Engineer: Which surface of the target does the binder cover?

Analyst: The target is a winged helix-turn-helix transcriptional regulator from Puniceicoccales, possibly just one domain of it. The binder, an antibody Fv, covers a mostly helical surface rich in arginines and polar side chains. Every structure and binding effect here is a computer prediction, not a measurement.

Engineer: The target sequence is MEHLTIDEEDLARCLWTIGDVTRLRILELLPGSPDCSEGKNVSQIADELDLKQSTVSNHLARMRTLGIVRHTKQCRDVYYWIDPERAEQIEAQLRKALKLG

The starting heavy and light chains are VH: QVQLVQSGAEVKETGESLNISCKVSGNSFTDYWFSWVRQMPGNGLEWMGRIYPDNSNTNYRPSFQGHVTISADKSTSTAYLQWRSLKASDTAMYYCARDIDGGGGDEGANLSFEIWGQGTMVTVSS VL: EIVMTQSPLTLPVTPGAPASISCRSSQSRVDSSAGDFLDWYLQKPGQSPQLLIYLLFFRASGVPDRFSGSGSGTDFTLKISRVEAEDVGVYYCMQLLDGYDFGQGTRLEIK

The predicted pose of the binder on its target:
Amino acid sequence: MEHLTIDEEDLARCLWTIGDVTRLRILELLPGSPDCSEGKNVSQIADELDLKQSTVSNHLARMRTLGIVRHTKQCRDVYYWIDPERAEQIEAQLRKALKLG
Amino acid sequence: QVQLVQSGAEVKETGESLNISCKVSGNSFTDYWFSWVRQMPGNGLEWMGRIYPDNSNTNYRPSFQGHVTISADKSTSTAYLQWRSLKASDTAMYYCARDIDGGGGDEGANLSFEIWGQGTMVTVSS
Amino acid sequence: EIVMTQSPLTLPVTPGAPASISCRSSQSRVDSSAGDFLDWYLQKPGQSPQLLIYLLFFRASGVPDRFSGSGSGTDFTLKISRVEAEDVGVYYCMQLLDGYDFGQGTRLEIK
């Protein structure tokens, strides 16, 4: 496929980004809502995954450019969470592409 | 549409101070990191440092730490690159650039440079 | 700092022909995701740099699909399927995994 529509290009970018073991491990730690009591900052994610903070920050930034994760500056820190509306959009697009509904 | 408009060319002497600017229009200045990139005559591009204007947080390439100061003025949506004492080796073209996504002030996030200023030529004679 | 080495440094191309520019990073990291954090920039004569390809292979807005990026590990390639006169300029790769480091540039010329 030599050229994709805007929606297909968006899906391809999201699937590429999600299809990384490190990013999947980060996503497992994140909540689906902007709640600083359940959210995680870069330091917490880095500690849990035994990664450098700079590595975690880069992965979070990549996912944030596509709207997969968001951050909230609350409780005097920046906490990350998965945007459930964006996640549902990606899931619906993938289901359509795979002819599942 | 976002524009980064830089201040005009400068001709200076070694030891003088200098402040060049990058005025941002068309977006929220406080939502993005802004980087400075140097291009010495006949040479390639070199990242110098960046600022997040919302909180004035800065990161510098270590070789520029202490030699230049990056700052921002939220009231005028302007980022600055400053020298207290210019050296002849500071002769170069200087670009400001805005990332593709603001990163939300995350100091560790490294972002692609989507929008660039027109450049400011600085000439320093000894 | 990561050293980014481009080849060739000068690339003369016949109009309409394909072109390929190589970029290789010095290896100081063990992170398996290192290849994802690579950009390509084009600086046309007398102009500011412009983002061409970001995060390995995504085309920036307005970039024609004749440009594509690829690579893995420490080896990266920018391909132009059919070179046009407007493609003249200096191409830079940039790693953004750990700080920002540009390659030395590849000057594309029309023969």
């Amino acid at each position: 496929m030599e050229h994709l529509t805007i929606d297909e290009e968006d899906l391809a970018r999201c699937l590429w980004t999600i299809g990384d073991v490190t990013r999947l491990r980060i996503l497992e730690l994140l909540p689906g809502s902007p709640d600083c009591s359940e959210g995680k900052n870069v330091s917490q994610i880095a500690d849990e995954l035994d990664l450098k903070q700079s590595t975690v920050s880069n992965h979070l930034a990549r996912m944030r450019t596509l709207g997969i994760v968001r951050h909230t500056k609350q409780c005097r820190d920046v906490y990350y969470w998965i945007d459930p509306e964006r996640a549902e959009q990606i899931e619906a697009q993938l289901r359509k592409a795979l002819k599942l509904g | 549409q976002v524009q980064l408009v830089q201040s005009g060319a400068e001709v200076k002497e070694t030891g003088e101070s200098l402040n060049i600017s990058c005025k941002v229009s068309g977006n929220s200045f406080t939502d993005y990191w802004f980087s400075w990139v140097r291009q010495m005559p006949g040479n390639g591009l070199e990242w110098m440092g960046r600022i997040y204007p919302d909180n004035s947080n800065t990161n510098y390439r270590p070789s520029f730490q202490g030699h230049v100061t990056i700052s921002a003025d939220k009231s005028t949506s302007t980022a600055y690159l400053q020298w207290r004492s210019l050296k002849a080796s500071d002769t170069a073209m200087y670009y400001c650039a805005r990332d593709i996504d603001g990163g939300g002030g995350d100091e560790g996030a490294n972002l692609s440079f989507e929008i660039w200023g027109q450049g400011t030529m600085v000439t320093v004679s000894s | 700092e990561i050293v980014m080495t481009q080849s060739p440094l000068t690339l003369p191309v016949t109009p309409g022909a394909p072109a390929s520019i190589s970029c290789r990073s010095s290896q100081s990291r063990v992170d398996s995701s290192a290849g994802d954090f690579l950009d390509w920039y084009l600086q046309k004569p007398g102009q500011s740099p412009q983002l061409l390809i970001y995060l390995l292979f995504f085309r920036a807005s307005g970039v024609p699909d004749r440009f594509s990026g690829s690579g893995s590990g420490t080896d990266f390639t920018l391909k132009i399927s059919r070179v046009e006169a407007e493609d003249v300029g200096v191409y830079y790769c940039m790693q953004l995994l750990d700080g920002y480091d540009f390659g030395q540039g590849t000057r594309l010329e029309i023969k």

How does the binder sit at first?

Analyst: Numbering is sequential along each chain. Binder residues are marked heavy or light, and unmarked ones belong to the target. CDR-H3 reaches S57, N58 and R64. CDR-L1 meets D20, R23, N58, H59 and R62, CDR-L2 lies against R13, W16 and R62, and CDR-L3 touches N58. Each trial is compared with the parent, the best design so far.

Engineer: The first trial is heavy G108F, in CDR-H3. The glycine only grazes S54, S57 and N58. What does a ring do there?

Analyst: The ranking is about level, so the parent stays. The phenylalanine rests against Q53 and S54. There is evidently room for it, but covering these polar residues brings no clear gain.

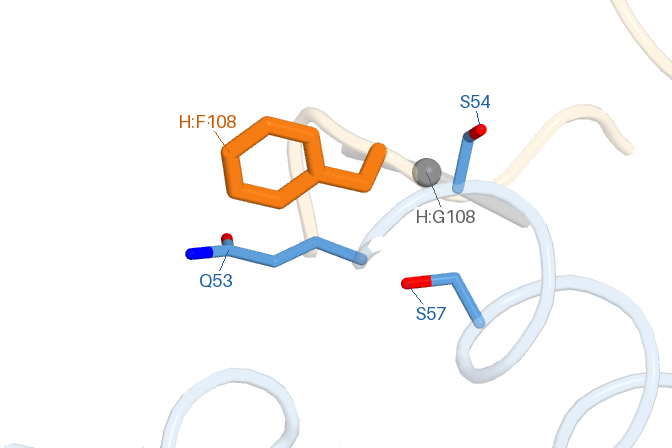
Heavy G108F beside Q53, S54 and S57, with the old side chain gray, the new one orange and target residues blue. Only one of the repeated predictions is pictured each time, with dashes for its possible hydrogen bonds; the discussion ignores those that don't recur across predictions.

Engineer: Next come heavy D106S, heavy L111F and light F58V together. In CDR-H3, the aspartate hydrogen-bonds to S57 and the leucine brushes A61. The CDR-L2 phenylalanine lies against R13 and W16.

Analyst: This variant ranks far lower and has no reliable pose. Shortening the aspartate and removing the ring could each cost contacts, but the three effects cannot be separated.

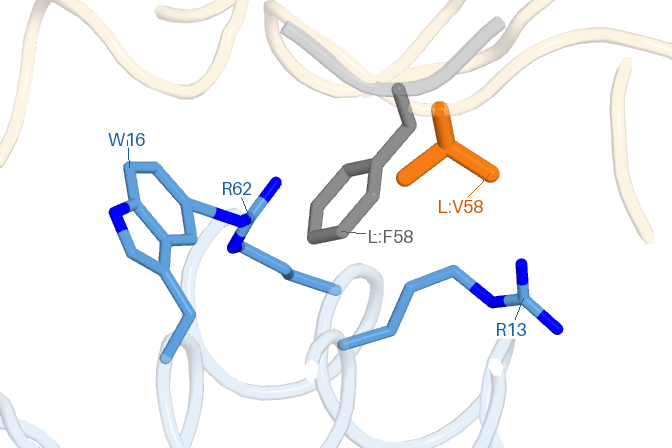
Light F58V with target R13, W16 and R62.

Engineer: What about heavy N55P, light D31Y and light D98N? The CDR-L1 aspartate, light D31, just reaches T55 and H59. The other two, in CDR-H2 and CDR-L3, have no lasting target contact.

Analyst: Together they rank lower, and the binder's placement is uncertain. So little direct contact is at stake that it does not explain the drop.

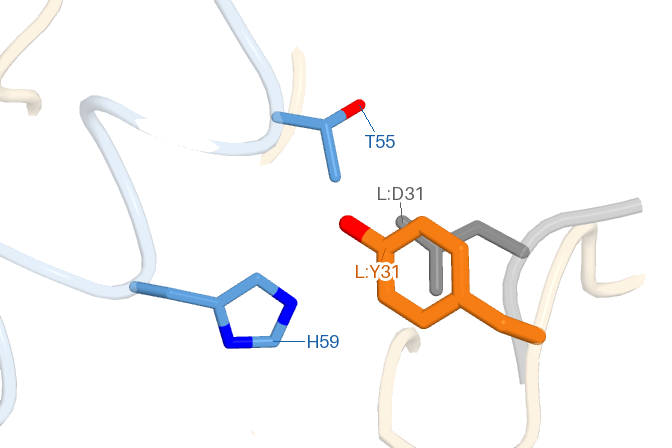
Light D31Y near T55 and H59, with the variant laid onto the parent's pose.

Engineer: Light L97R changes a CDR-L3 residue that hydrogen-bonds to N58 through the backbone. How does it fare?

Analyst: It ranks lower, with no trustworthy pose. A backbone bond does not require leucine, so the new side chain is the likely trouble. Its positive charge may be unwelcome on an arginine-rich surface.

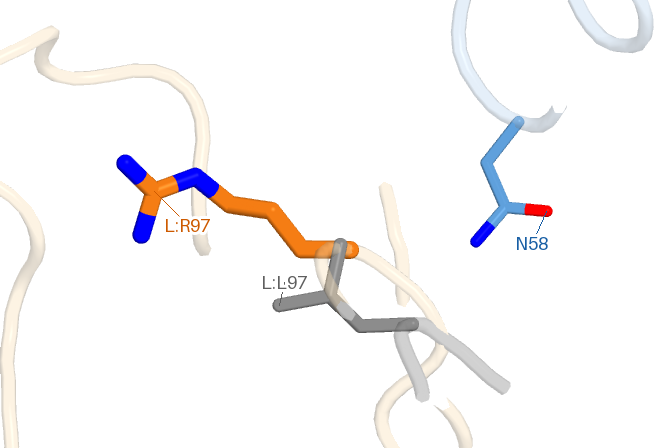
Light L97R beside target N58.

Engineer: And light F37K? That CDR-L1 ring sits against N58, H59 and R62.

Analyst: With lysine the design ranks far lower, and no dependable pose emerges. The replacement removes a flat face that can lie against histidine and arginine, and it brings positive charge near R62. Both probably hurt.

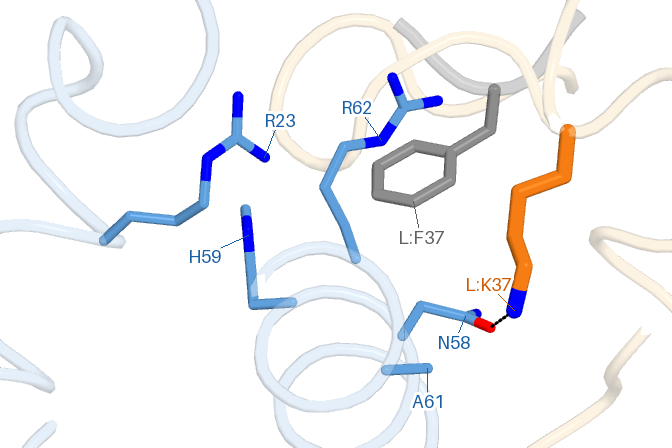
Light F37K among R23, N58, H59, A61 and R62.

Engineer: Now take heavy I100V, heavy L111I and light L97I. The CDR-H3 pair skim T65 and A61 respectively, and light L97 has its backbone bond to N58.

Analyst: The trio ranks lower, without a settled pose. All three stay hydrophobic, but shorter or differently branched side chains may alter how the loops pack. No single one can be blamed.

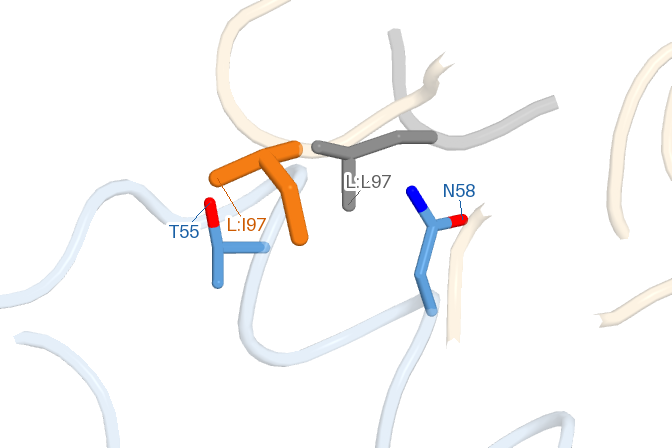
Light L97I near T55 and N58.

Engineer: Another trial combines heavy D54F, light F57L and light R59Q. The CDR-H2 aspartate lightly touches K73. In CDR-L2, the phenylalanine lies against W16, while the arginine grazes E9 and R13.

Analyst: It ranks lower, and its pose is unresolved. Losing the ring against W16 is a plausible cause, though two charges near oppositely charged target residues disappear too.

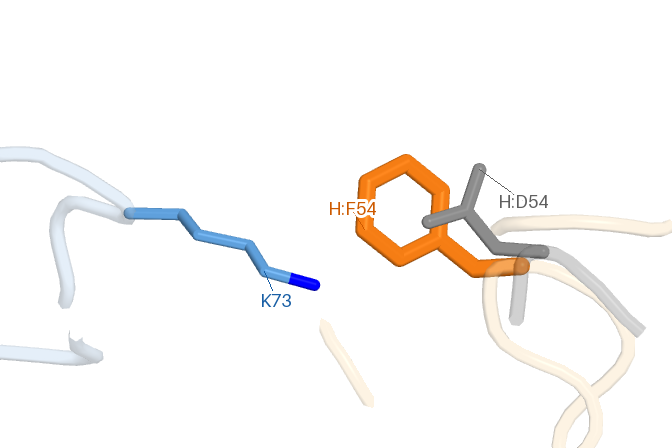
Heavy D54F near K73, with the variant laid onto the parent's pose.

Engineer: Heavy G103Y replaces a CDR-H3 glycine that is in faint contact with R64, H71 and Y80. What happens?

Analyst: The ranking hardly moves, and the parent is kept. The tyrosine lies against H71 and V78 and forms a backbone hydrogen bond with Y80, while heavy A109 settles against N58. The contacts alone do not explain why these additions bring no gain.

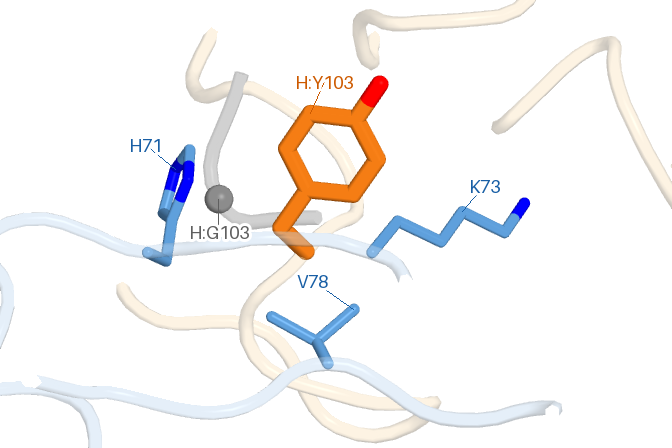
Heavy G103Y with H71, K73 and V78, the old binder laid onto the new pose.

Engineer: Consider light R29G, light D36K and light R59G. The first has no regular target contact, and the last brushes E9 and R13. Light D36, in CDR-L1, forms a salt bridge with R23, leans on R62 and makes a backbone hydrogen bond with it.

Analyst: These rank lower, leaving no credible pose. Reversing a charge beside two arginines is the obvious suspect, but the new glycines could also loosen their loops.

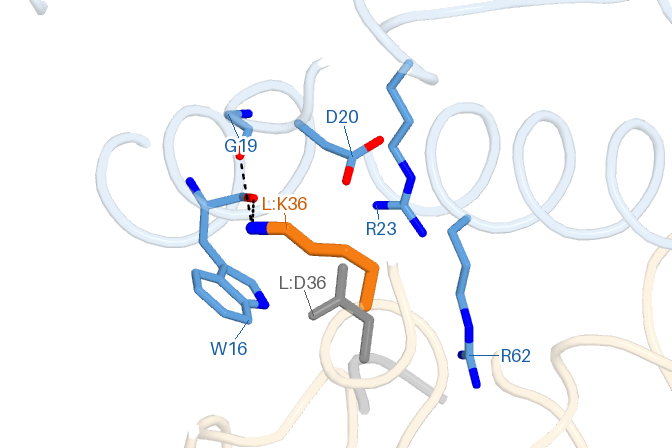
Light D36K with W16, G19, D20, R23 and R62.

Engineer: Heavy D101 forms a salt bridge from CDR-H3 to R64. What does heavy D101Q do?

Analyst: It ranks about the same and is not carried forward. The neutral glutamine only skims R64, so this salt bridge seems to add little. Water may compete for it, as it often does for exposed charge pairs.

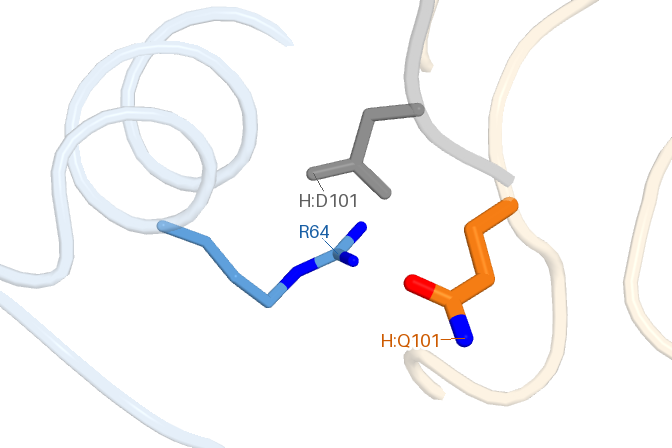
Heavy D101Q beside R64, with the old binder laid onto the new pose.

Engineer: Three replacements fall in CDR-L1: light R29Q, light D31Q and light F37L. The arginine has no consistent contact, the aspartate grazes T55 and H59, and the ring covers N58, H59 and R62.

Analyst: The combination ranks lower, with its placement in doubt. As with lysine, this fits a need for the ring at light position 37, though the accompanying replacements prevent a firm conclusion.

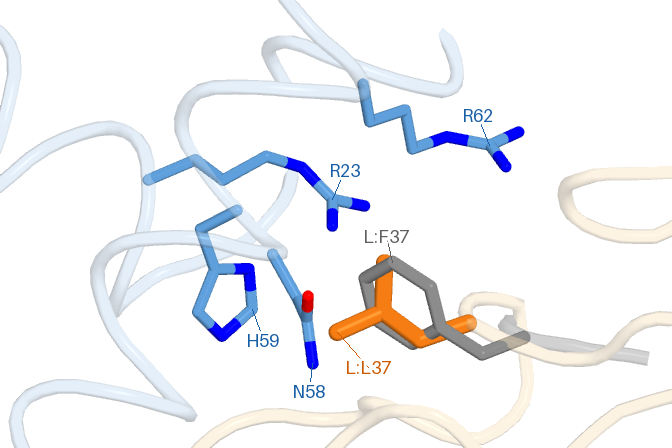
Light F37L with R23, N58, H59 and R62.

Engineer: What about light D31L alone, at that same slight contact with T55 and H59?

Analyst: Leucine ranks lower and yields no reliable pose. Every variant so far lacking this aspartate has dropped, and this one isolates the position. Its charge may suit the basic surface or help shape CDR-L1, since its sparse contacts explain little.

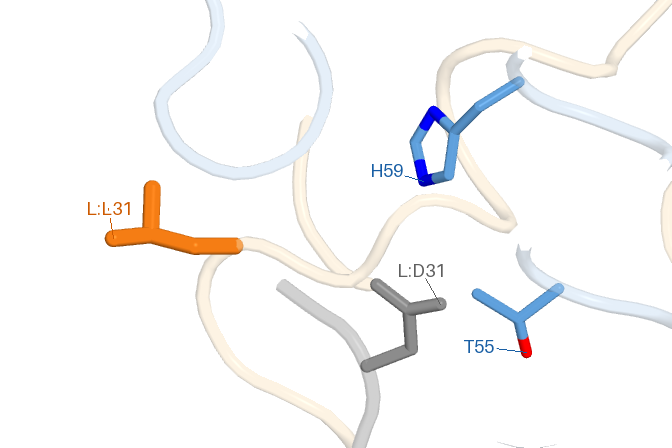
Light D31L near T55 and H59, with the variant laid onto the parent's pose.

Engineer: Light Y54F removes a hydroxyl from a framework residue that just reaches R13. Does it matter?

Analyst: The result is roughly a tie, so the starting design remains the parent. The pose shifts, bringing the new ring and heavy I100 against T65, while light D31 meets and hydrogen-bonds to T55. The salt bridges from heavy D101 to R64 and light D36 to R23 go, as does heavy N110's backbone bond to N58. Gains and losses apparently cancel.

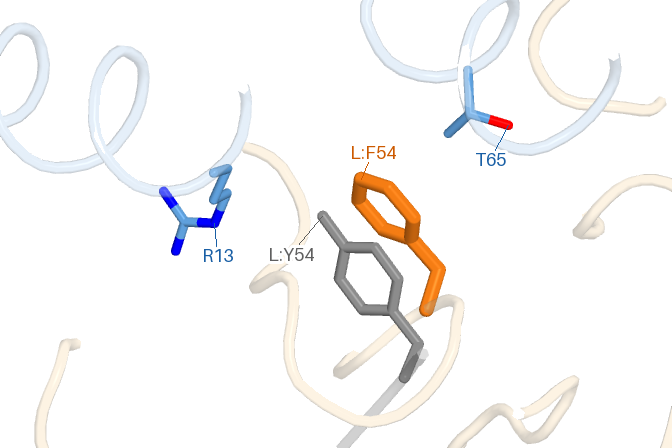
Light Y54F with target R13 and T65.

Engineer: Next are heavy G102L, heavy G108I and light F58D. The first CDR-H3 glycine brushes R64, and the second S54, S57 and N58. The phenylalanine lies against R13 and W16.

Analyst: This set ranks higher and becomes the parent. Heavy L102 rests on R64 and T65, with a backbone hydrogen bond to R64. Heavy I108 lies against V42 and S57, and light D58 forms salt bridges with both R13 and R62.

Elsewhere, heavy D106 takes over the R64 salt bridge from heavy D101, heavy A109 gains a backbone bond to S57, and light D36 meets W16. Light D36 loses its backbone bond to R62, and light F37 its packing there. Closer CDR-H3 packing and better charge matching could both help, but the credit belongs to the set.

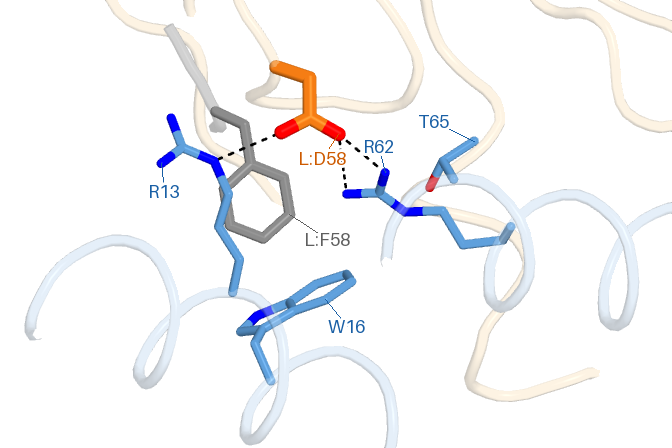
Light F58D with R13, W16, R62 and T65.

Engineer: On that parent, light L97W revisits the leucine with the backbone bond to N58. How does it compare?

Analyst: Tryptophan ranks higher and is carried forward. It keeps that bond and spreads across T55, N58 and H59. Light F37 regains R62, and heavy I108 moves from V42 toward Q53 and S54. A broad, uncharged ring probably covers this patch in a way arginine and isoleucine do not, although those trials used the earlier parent.

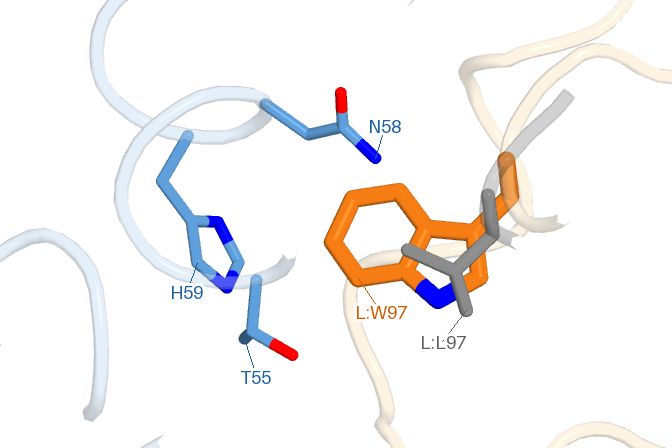
Light L97W with T55, N58 and H59.

Engineer: Heavy S112P changes a CDR-H3 serine with no lasting target contact. What follows?

Analyst: The design ranks far lower, so the serine stays. Proline makes no lasting contact either, yet the pose shifts. Heavy L102 loses its backbone bond to R64 and its packing on T65, while heavy I108 leaves Q53 and gains a backbone bond to R64. Proline restricts the backbone and lacks an amide hydrogen, so it probably reshapes the loop.

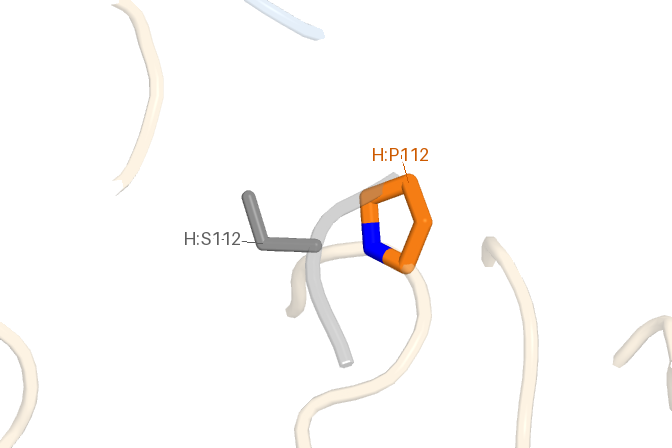
Heavy S112P, with no target residue close enough to be drawn.

Engineer: Heavy D99E lengthens an acidic CDR-H3 side chain, also without regular target contact. Where does it land?

Analyst: It ranks higher, giving a new parent. The glutamate stays off the target too, so interface contacts do not explain the gain. Its longer reach might support the loop from within the antibody.

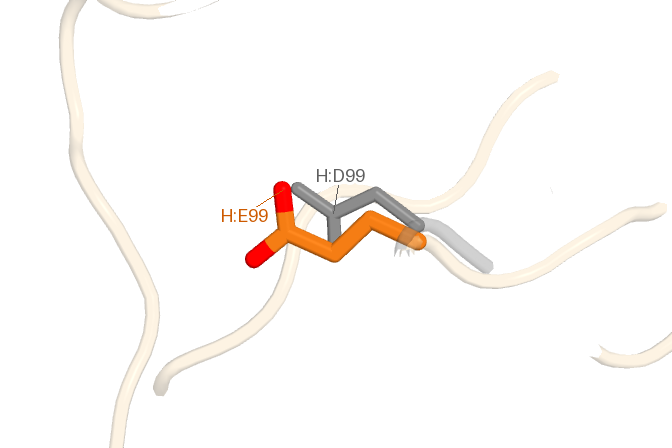
Heavy D99E, with no target residue near enough to appear.

Engineer: And light D58V, at the aspartate that pairs with R13 and R62?

Analyst: Valine ranks far lower and is not kept. Both salt bridges vanish, leaving only slight contact with R62, T65 and L66, and heavy G104 loses a backbone bond to R64. New packing of heavy I108 on V42, and of light D36 and light F57 on R62, does not compensate. The acid likely matters for offsetting the two arginines. Valine, also present in an earlier large drop, offers neither that charge nor the original ring.

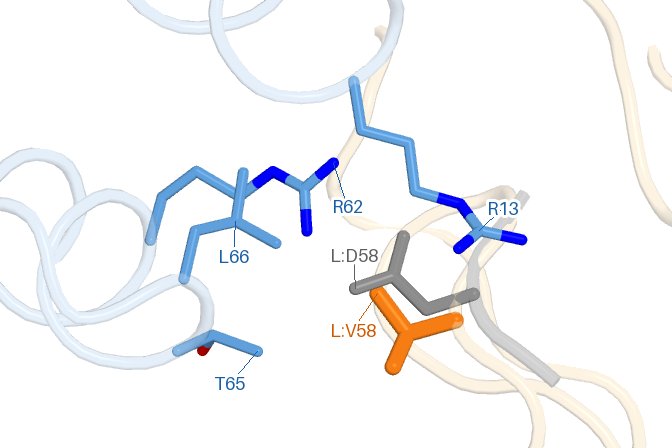
Light D58V with R13, R62, T65 and L66.

Engineer: Which design is best overall?

Analyst: The one carrying heavy D99E, heavy G102L, heavy G108I, light F58D and light L97W. It ranks far higher than the start, and its interface is predicted with confidence.

Its sequences are VH: QVQLVQSGAEVKETGESLNISCKVSGNSFTDYWFSWVRQMPGNGLEWMGRIYPDNSNTNYRPSFQGHVTISADKSTSTAYLQWRSLKASDTAMYYCAREIDLGGGDEIANLSFEIWGQGTMVTVSS VL: EIVMTQSPLTLPVTPGAPASISCRSSQSRVDSSAGDFLDWYLQKPGQSPQLLIYLLFDRASGVPDRFSGSGSGTDFTLKISRVEAEDVGVYYCMQLWDGYDFGQGTRLEIK

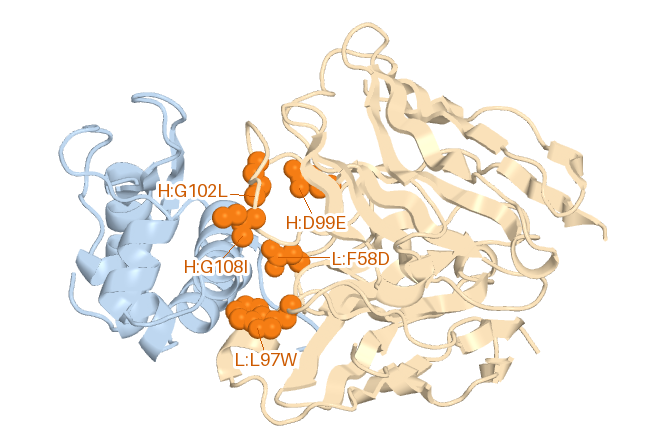
The whole final complex, with the target pale blue, the binder pale orange and side chains that differ from the start as orange spheres.

Engineer: So what does this target want from a binder?

Analyst: The predictions favor well-placed acids facing its arginines: light D58 between R13 and R62, light D36 between R23 and R62, and heavy D106 at R64. Light D58 has the most direct support. Toward the edges, heavy D31 pairs with K73 and light R59 with E9.

They also favor aromatic faces, with light W97 over T55, N58 and H59, light F37 against N58 and R62, and light F57 beside light L56 on W16. In CDR-H3, hydrophobic heavy L102 covers R64 and T65 and heavy I108 covers S54 and S57, though their benefit appears only as part of a set. Backbone hydrogen bonds to S57, N58, R62 and R64 complete the fit.

Despite little or no contact, glutamate is preferred at heavy 99 and aspartate at light 31. The predictions argue against positive charge at light 37 or 97, valine at light 58 and proline at heavy 112.